Biochemist: We have an antibody Fv against a FeoA family protein from Hippea, possibly just one domain of it. How does the starting design sit?

Target sequence: MKLTNGEVGKSYIVASIDGGCIAKDRILKLGIIPGSTITIKRKAPLRGPFMVEVNGSDVVLGRGIASKIAIVEIK

Starting Fv: VH: QVHLEESGGGLVKPGGSLRLSCVASGFTFSDYSMSWIRQAPGKGLEWLSYIHKLGVPISNADSMKGRFTISRDNARSSLYLQVHSLRVEDTAVYYCARDAQTNGGAGLIFDHWGQGTLVTVSS VL: QSALTQPPSASGTPGQRVTISCSGSSSNDDISDIHWYQQLPGTAPKLLIYSNNKRPSGVPDRFSGSRSGTSASLAISGLRSEDEADYYCAARYKFTVKAVFGTGTKVTVL

Computed backbone of the complex, before any changes:
């Protein structure tokens, strides 16, 4: 599933990163790598951006970038 | 101190199946992601499969072709590799390895290895 | 084919410096940091260098690693007979949880 399908207040593990070179570089620079834990803190309304926590820091992602991040549920 | 012990290898015919096991001791197994790596006789190392310390995600090398299934039982400090539809080219020593895990992600840095279990596939 | 290529062999006499290269294939932007493993004859591999140039506790400082772009190098200074082994570079891919080992180099001490 993609980060865009995640639920607010839940934590996930990043499985892979997709997209073109620019998107991949932006995601890596935000500290989001495969195996990282990512928590969705807020979704802005009307298809707005996501606020997530990664490595103890809050990060804002546009939906385009968030759609490139594959996640799995923590059981 | 840290110890990994593989078992379950042996002689099998092509098309057969085996379940490889790796028992961990000397560390808190549930804190570590794990991998299986193999080495055919006289050949190099081949990474096969990874399982995150939380049980997900699981990642497999493309060469596995869906024939190998990794799993873990944290209560028993054990890692498993179920191997199906074995072929002669699957003949190898199979190692379990502990992932050092750095920087909050999957490190895939194998800081401790077992001594391996030999799987021989011969008709 | 492995994404990481090493020379099949290298040799030196005791006391010499031996270097081993590790070269990425054409898609080199996809490879993370380089790690190195030593495999003594008849034994399991042992982590020798991680994250390009870092040594685990217990690894002598005569082993060193370096990286420039898509190429990496392991150097063994003060070569000793007990260094006769196979050496593998390794990496993970940046965007997936997958690992790759180099093709391996047999070091012979003459």
């Amino acid at each position: 599933m993609k980060l865009t399908n995640g639920e607010v207040g839940k934590s996930y593990i990043v499985a892979s990163i997709d997209g073109g070179c620019i998107a991949k570089d932006r995601i890596l620079k935000l500290g989001i790598i495969p195996g990282s834990t990512i928590t969705i803190k807020r979704k802005a309304p009307l298809r707005g951006p996501f606020m997530v926590e990664v490595n103890g820091s809050d990060v804002v992602l546009g939906r385009g970038i968030a759609s490139k991040i594959a996640i799995v549920e923590i059981k | 101190q840290v110890h990994l012990e593989e078992s379950g290898g042996g002689l099998v015919k092509p098309g057969g199946s085996l379940r490889l096991s790796c028992v961990a001791s000397g560390f808190t197994f549930s804190d570590y992601s794990m991998s299986w790596i193999r080495q055919a006789p006289g050949k190099g190392l081949e990474w096969l499969s990874y399982i995150h310390k939380l049980g997900v995600p699981i990642s497999n090398a493309d060469s596995m072709k869906g024939r190998f299934t990794i799993s873990r039982d944290n209560a028993r400090s054990s890692l498993y590799l179920q191997v199906h539809s074995l072929r002669v080219e699957d003949t190898a020593v199979y190692y379990c390895a502990r992932d050092a895990q750095t920087n909050g992600g999957a490190g895939l840095i194998f800081d401790h290895w077992g001594q391996g279990t030999l799987v021989t596939v011969s008709s | 084919q492995s994404a990481l290529t090493q020379p099949p062999s290298a040799s030196g006499t005791p006391g010499q410096r031996v270097t081993i290269s590790c070269s990425g294939s054409s898609s080199n932007d996809d490879i993370s940091d380089i790690h190195w493993y030593q495999q003594l004859p008849g034994t399991a591999p042992k982590l020798l260098i991680y994250s390009n140039n870092k040594r685990p506790s217990g690894v002598p400082d005569r082993f060193s690693g370096s990286r420039s772009g898509t190429s990496a190098s392991l150097a063994i200074s003060g070569l000793r007979s007990e260094d006769e082994a196979d050496y593998y570079c390794a990496a993970r891919y940046k965007f997936t949880v997958k690992a790759v080992f180099g093709t391996g180099t047999k070091v012979t001490v003459l």

Structural biologist: All structures and binding effects here are computed predictions, not experimental findings. Numbering runs sequentially along each chain. In CDR-H2, VH His52, Leu54, Val56 and Pro57 cover a hydrophobic patch formed by target Ile13, Val72 and Ile74. In CDR-H3, VH Ala106 makes a backbone hydrogen bond with target Pro34, which also meets VL Arg92 and Val97 of CDR-L3. From that same loop, VL Phe95 reaches target Ile17, Lys24 and Leu28.

Biochemist: What does VL p.Phe95Tyr do?

Structural biologist: It is predicted to be tolerated, ranking about level with the start, which remains the current lead. Tyrosine keeps the backbone hydrogen bond to target Ile17 and lies against Ile17, Lys24 and Leu28, as phenylalanine does. The ring is the same, and its hydroxyl apparently adds little.

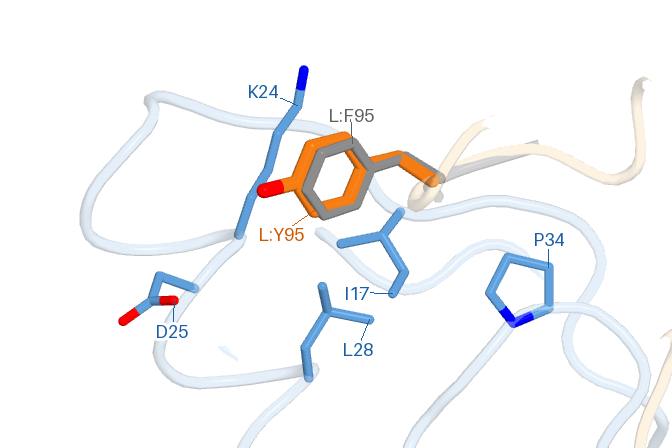
VL p.Phe95Tyr near target Ile17, Lys24 and Leu28, with the old side chain gray, the new one orange and target residues blue. Here and below, any dashes link polar atoms that lie close in one sampled model; the text counts only contacts that most of the models share.

Biochemist: And VH p.His52Ile, in CDR-H2?

Structural biologist: The ranking is essentially unchanged. Isoleucine replaces histidine against target Ile13, and VH Ile58 joins it there. However, VH Leu54 and Pro57 lose Ile13, and VH Val56 loses target Val72, so the loop seems merely to trade contacts.

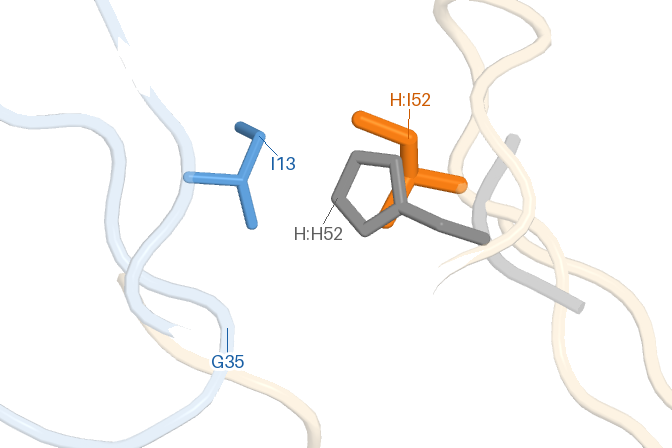
VH p.His52Ile with target Ile13 and Gly35.

Biochemist: What about VH p.His52Met?

Structural biologist: This mutant is neither a better nor a poorer predicted binder. Flexible methionine also meets target Ile13, while VH Leu54 loses that residue and VH Pro57 loses both Ile13 and Val72. Extra hydrophobicity at position 52 brings no evident gain, so histidine stays.

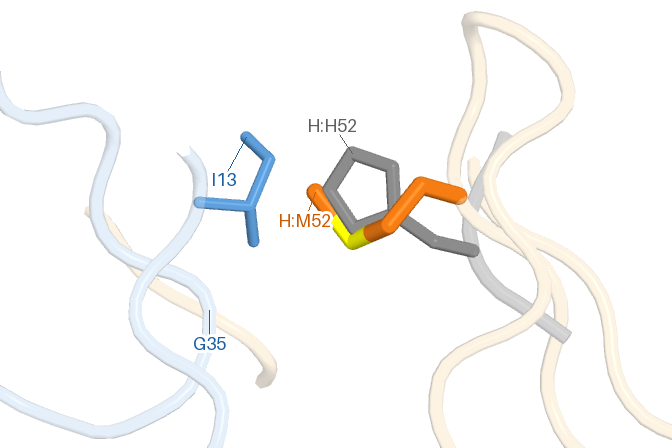
VH p.His52Met beside target Ile13 and Gly35.

Biochemist: How does VL p.Arg92Tyr fare?

Structural biologist: It is predicted to bind worse. Arginine rests against target Pro34 and hydrogen-bonds to its backbone, whereas tyrosine finds no lasting contact. A salt bridge appears between VL Asp30 and target Lys24, but apparently does not make up for leaving Pro34.

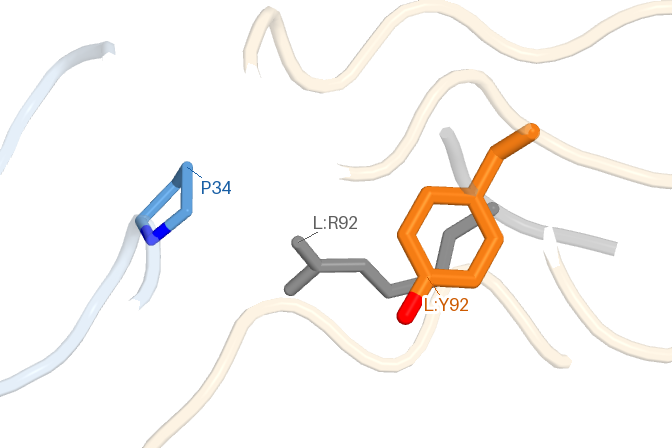
VL p.Arg92Tyr with target Pro34.

Biochemist: What happens with VH p.Pro57Leu?

Structural biologist: It ranks far higher and becomes the current lead. Proline touches target Ile13 and Val72; leucine keeps both and extends to Ala15, although VH Leu54 lets go of Ile13. The longer side chain probably covers this nonpolar strand surface more fully. Removing proline's backbone constraint may also help.

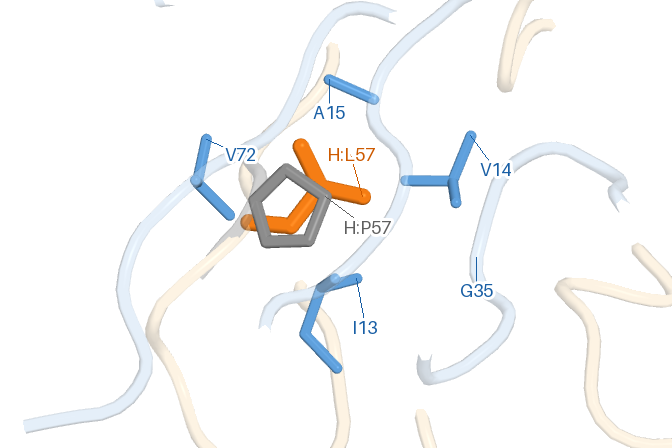
VH p.Pro57Leu with target Ile13, Ala15 and Val72.

Biochemist: With Leu57 in place, what about VH p.Gly104Met?

Structural biologist: The mutation is predicted to be tolerated, without displacing the current lead. This CDR-H3 glycine only grazes target Gly35, Ser36, Thr37 and Asn55. Methionine makes firmer contact with Ile33 and Asn55, and the contacts don't explain why that earns nothing.

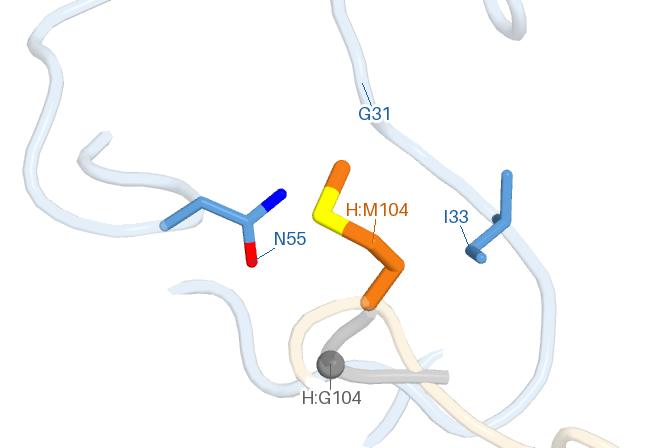
VH p.Gly104Met near target Ile33 and Asn55.

Biochemist: And next door, VH p.Gly105Leu?

Structural biologist: It ranks about the same. Glycine skims the target from Ile33 to Ser36, while leucine settles on no partner. The backbone hydrogen bond between VH Ala106 and target Pro34 disappears too, which suggests that bond is dispensable.

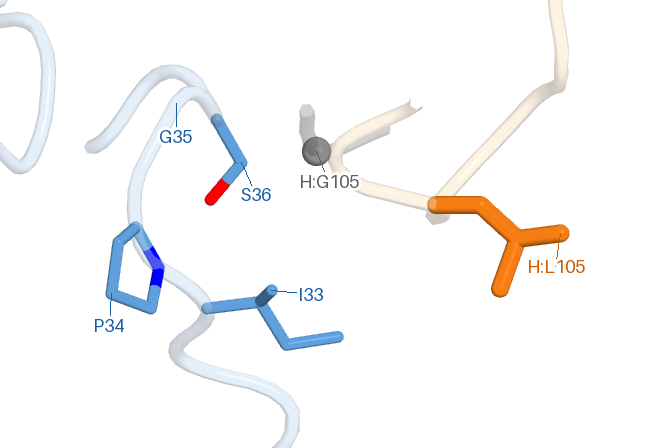
VH p.Gly105Leu alongside target Ile33, Pro34, Gly35 and Ser36.

Biochemist: What does VL p.Phe95Ile do?

Structural biologist: It gives a poorer predicted binder. The backbone hydrogen bond to target Ile17 survives, as does contact with Ile17 and Lys24, but Leu28 is lost. The shorter, branched side chain probably cannot span the surface that a phenylalanine or tyrosine ring covers.

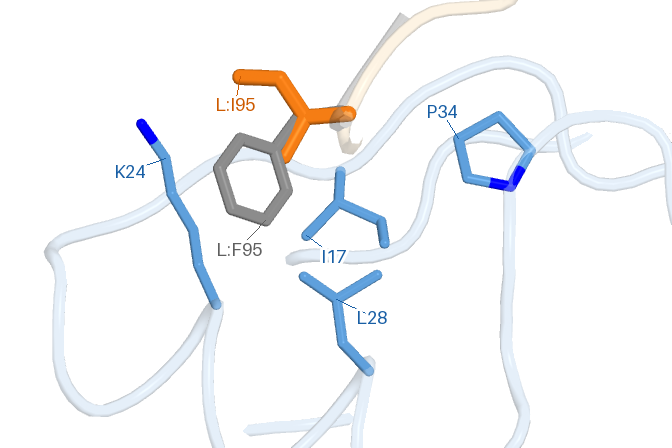
VL p.Phe95Ile with target Ile17, Lys24 and Leu28.

Biochemist: How about VH p.Leu57Phe?

Structural biologist: It is predicted to bind about as well as the current lead, which keeps leucine. Phenylalanine covers the same target residues, Ile13, Ala15 and Val72, while VH Ala106 loses its hydrogen bond to target Pro34. Either large hydrophobic side chain seems to suit this patch.

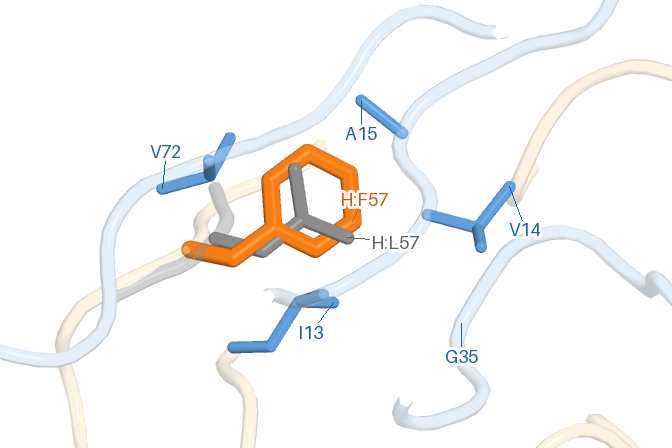
VH p.Leu57Phe near target Ile13, Ala15 and Val72.

Biochemist: And VL p.Lys94Tyr, in CDR-L3?

Structural biologist: It is predicted to be severely damaging. In the current lead this lysine lies against target Leu28, and tyrosine does too. The differences are elsewhere: VH Leu57 loses target Val72 and VH Ala106 loses its bond to target Pro34, while VH Val56 gains target Ile13. A rigid ring in place of a flexible, charged chain may shift the whole Fv, though the local contact doesn't explain so large a drop.

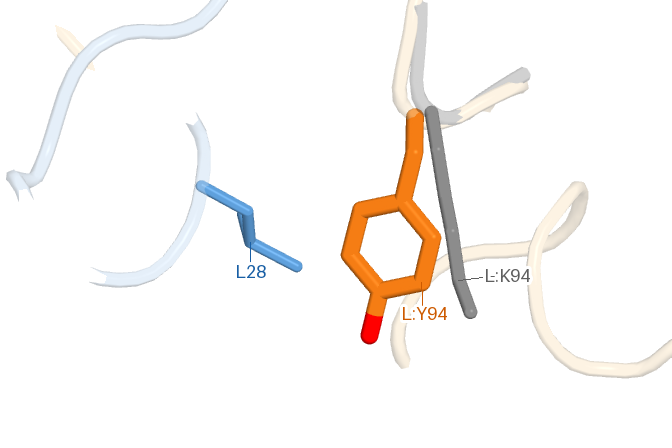
VL p.Lys94Tyr beside target Leu28.

Biochemist: What comes of VH p.Ala106Tyr?

Structural biologist: It is predicted to be advantageous and becomes the current lead, together with Leu57. Alanine offers a backbone hydrogen bond to target Pro34; tyrosine gives that up and settles against Ile33. Covering that hydrophobic loop residue with a broad ring is plausibly worth more than the bond.

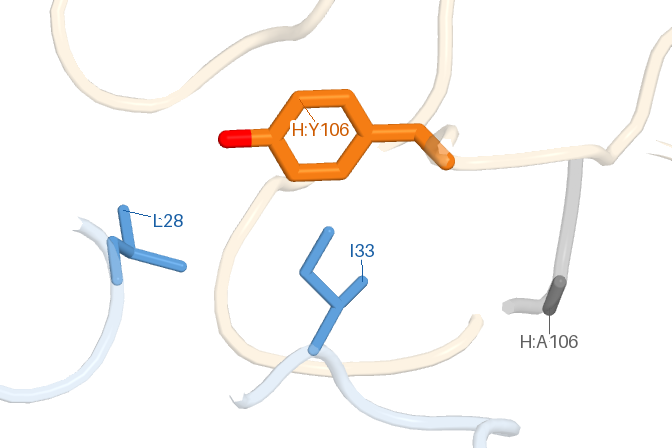
VH p.Ala106Tyr with target Leu28 and Ile33, the old binder laid onto the new pose.

Biochemist: On that background, what about VH p.Val56Lys?

Structural biologist: The ranking hardly moves, so valine stays. Valine sits on target Ile13 and Val72, whereas lysine lies along Glu73, Ile74 and Lys75, with no salt bridge evident. VH His52 gains target Gly35 and VH Leu54 regains target Ile13, perhaps compensating for valine's absence.

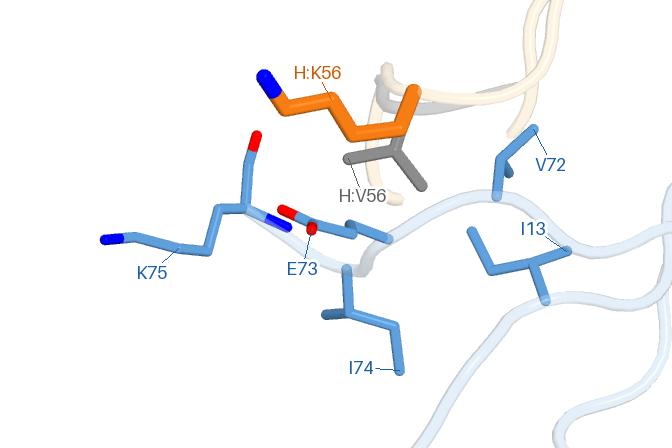
VH p.Val56Lys with target Ile13, Val72, Glu73, Ile74 and Lys75.

Biochemist: And VH p.Gly105Glu?

Structural biologist: It is predicted to be neutral. Glycine now only brushes target Ile33, and glutamate does no more. The added charge appears to find no partner.

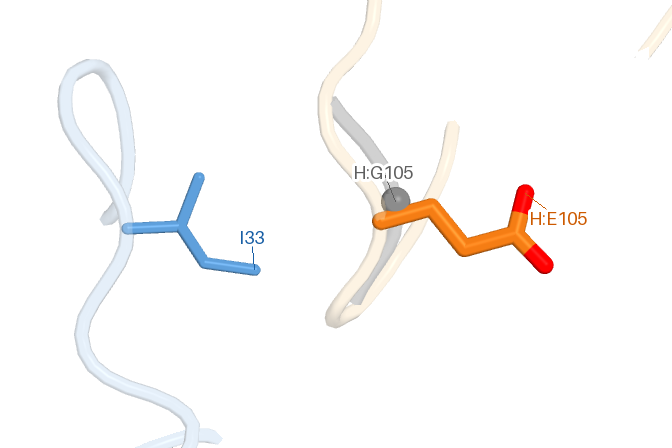
VH p.Gly105Glu near target Ile33.

Biochemist: What does VH p.Gly105Leu do with Tyr106 beside it?

Structural biologist: Again it ranks about level with the current lead. Glycine's faint contact with target Ile33 goes, and leucine forms nothing persistent. Side chains here seem to contribute little to the interface, so glycine remains.

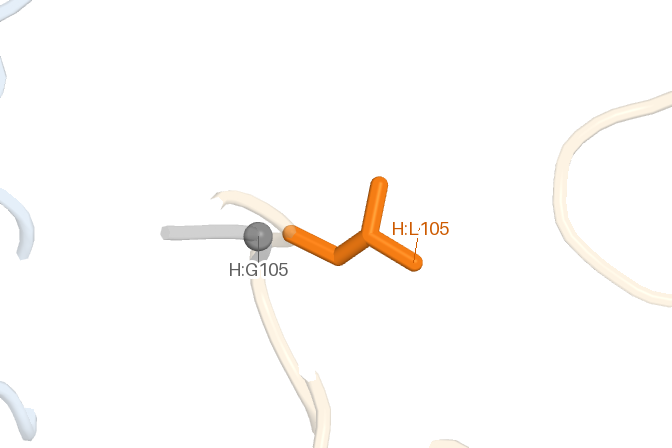
VH p.Gly105Leu, with no target residue close enough to be drawn.

Biochemist: How does VL p.Arg92Met fare?

Structural biologist: It is predicted to be tolerated, with no gain, so arginine stays. Methionine exchanges the hydrogen bond to the backbone of target Pro34 for nonpolar contact with that residue. Tyrosine, in an earlier background, kept neither. I infer that staying in touch with Pro34 matters more than charge, and that a long, flexible chain manages it.

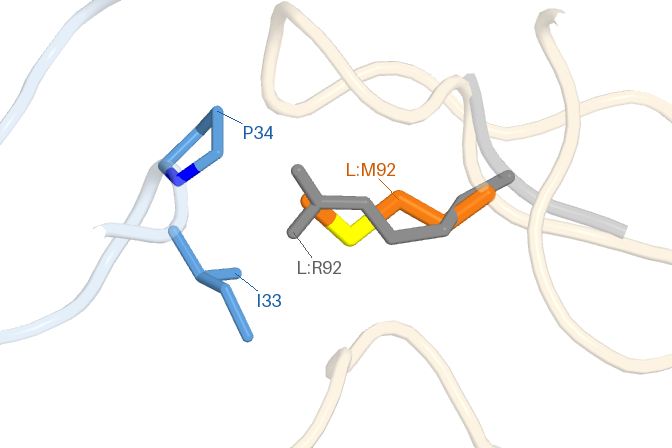
VL p.Arg92Met with target Ile33 and Pro34.

Biochemist: And VL p.Phe95Trp?

Structural biologist: It ranks lower than the current lead. Tryptophan retains the backbone hydrogen bond to target Ile17 and the contacts with Ile17, Lys24 and Leu28, so these don't explain the decline. Taken with tyrosine and isoleucine, it suggests the site best fits a single six-membered ring.

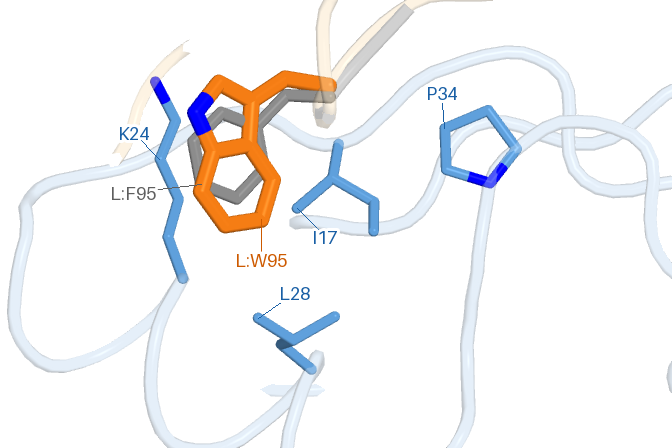
VL p.Phe95Trp near target Ile17, Lys24 and Leu28.

Biochemist: Which design is best overall?

Structural biologist: The one carrying VH p.Pro57Leu + p.Ala106Tyr, with VL unchanged. It is a far better predicted binder than the start, and its interface is modelled with confidence.

Final Fv: VH: QVHLEESGGGLVKPGGSLRLSCVASGFTFSDYSMSWIRQAPGKGLEWLSYIHKLGVLISNADSMKGRFTISRDNARSSLYLQVHSLRVEDTAVYYCARDAQTNGGYGLIFDHWGQGTLVTVSS VL: QSALTQPPSASGTPGQRVTISCSGSSSNDDISDIHWYQQLPGTAPKLLIYSNNKRPSGVPDRFSGSRSGTSASLAISGLRSEDEADYYCAARYKFTVKAVFGTGTKVTVL

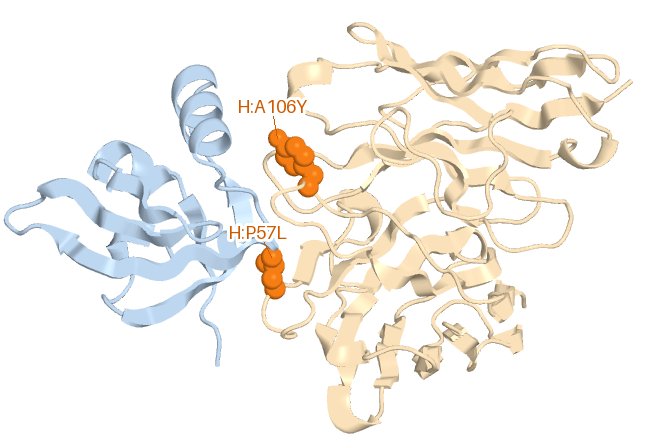
The final complex, with the target pale blue, the binder pale orange and the side chains that differ from the start as orange spheres.

Biochemist: So what does this target want from a binder?

Structural biologist: The predictions favor well-fitted hydrophobic coverage. VH 57 wants leucine or phenylalanine, rather than proline, across target Ile13, Ala15 and Val72. At VH 106 they favor tyrosine against target Ile33.

On the light chain, VL 95 suits phenylalanine or tyrosine over target Ile17, Lys24 and Leu28, with its backbone bonded to Ile17. VL 92 suits arginine or methionine reaching target Pro34, which VL Val97 also touches, and VL 94 is best left as lysine against target Leu28.

VH 52, 56, 104 and 105 accept the substitutions tried without predicted benefit. The changes to avoid are tyrosine at VL 92, isoleucine or tryptophan at VL 95 and, above all, tyrosine at VL 94.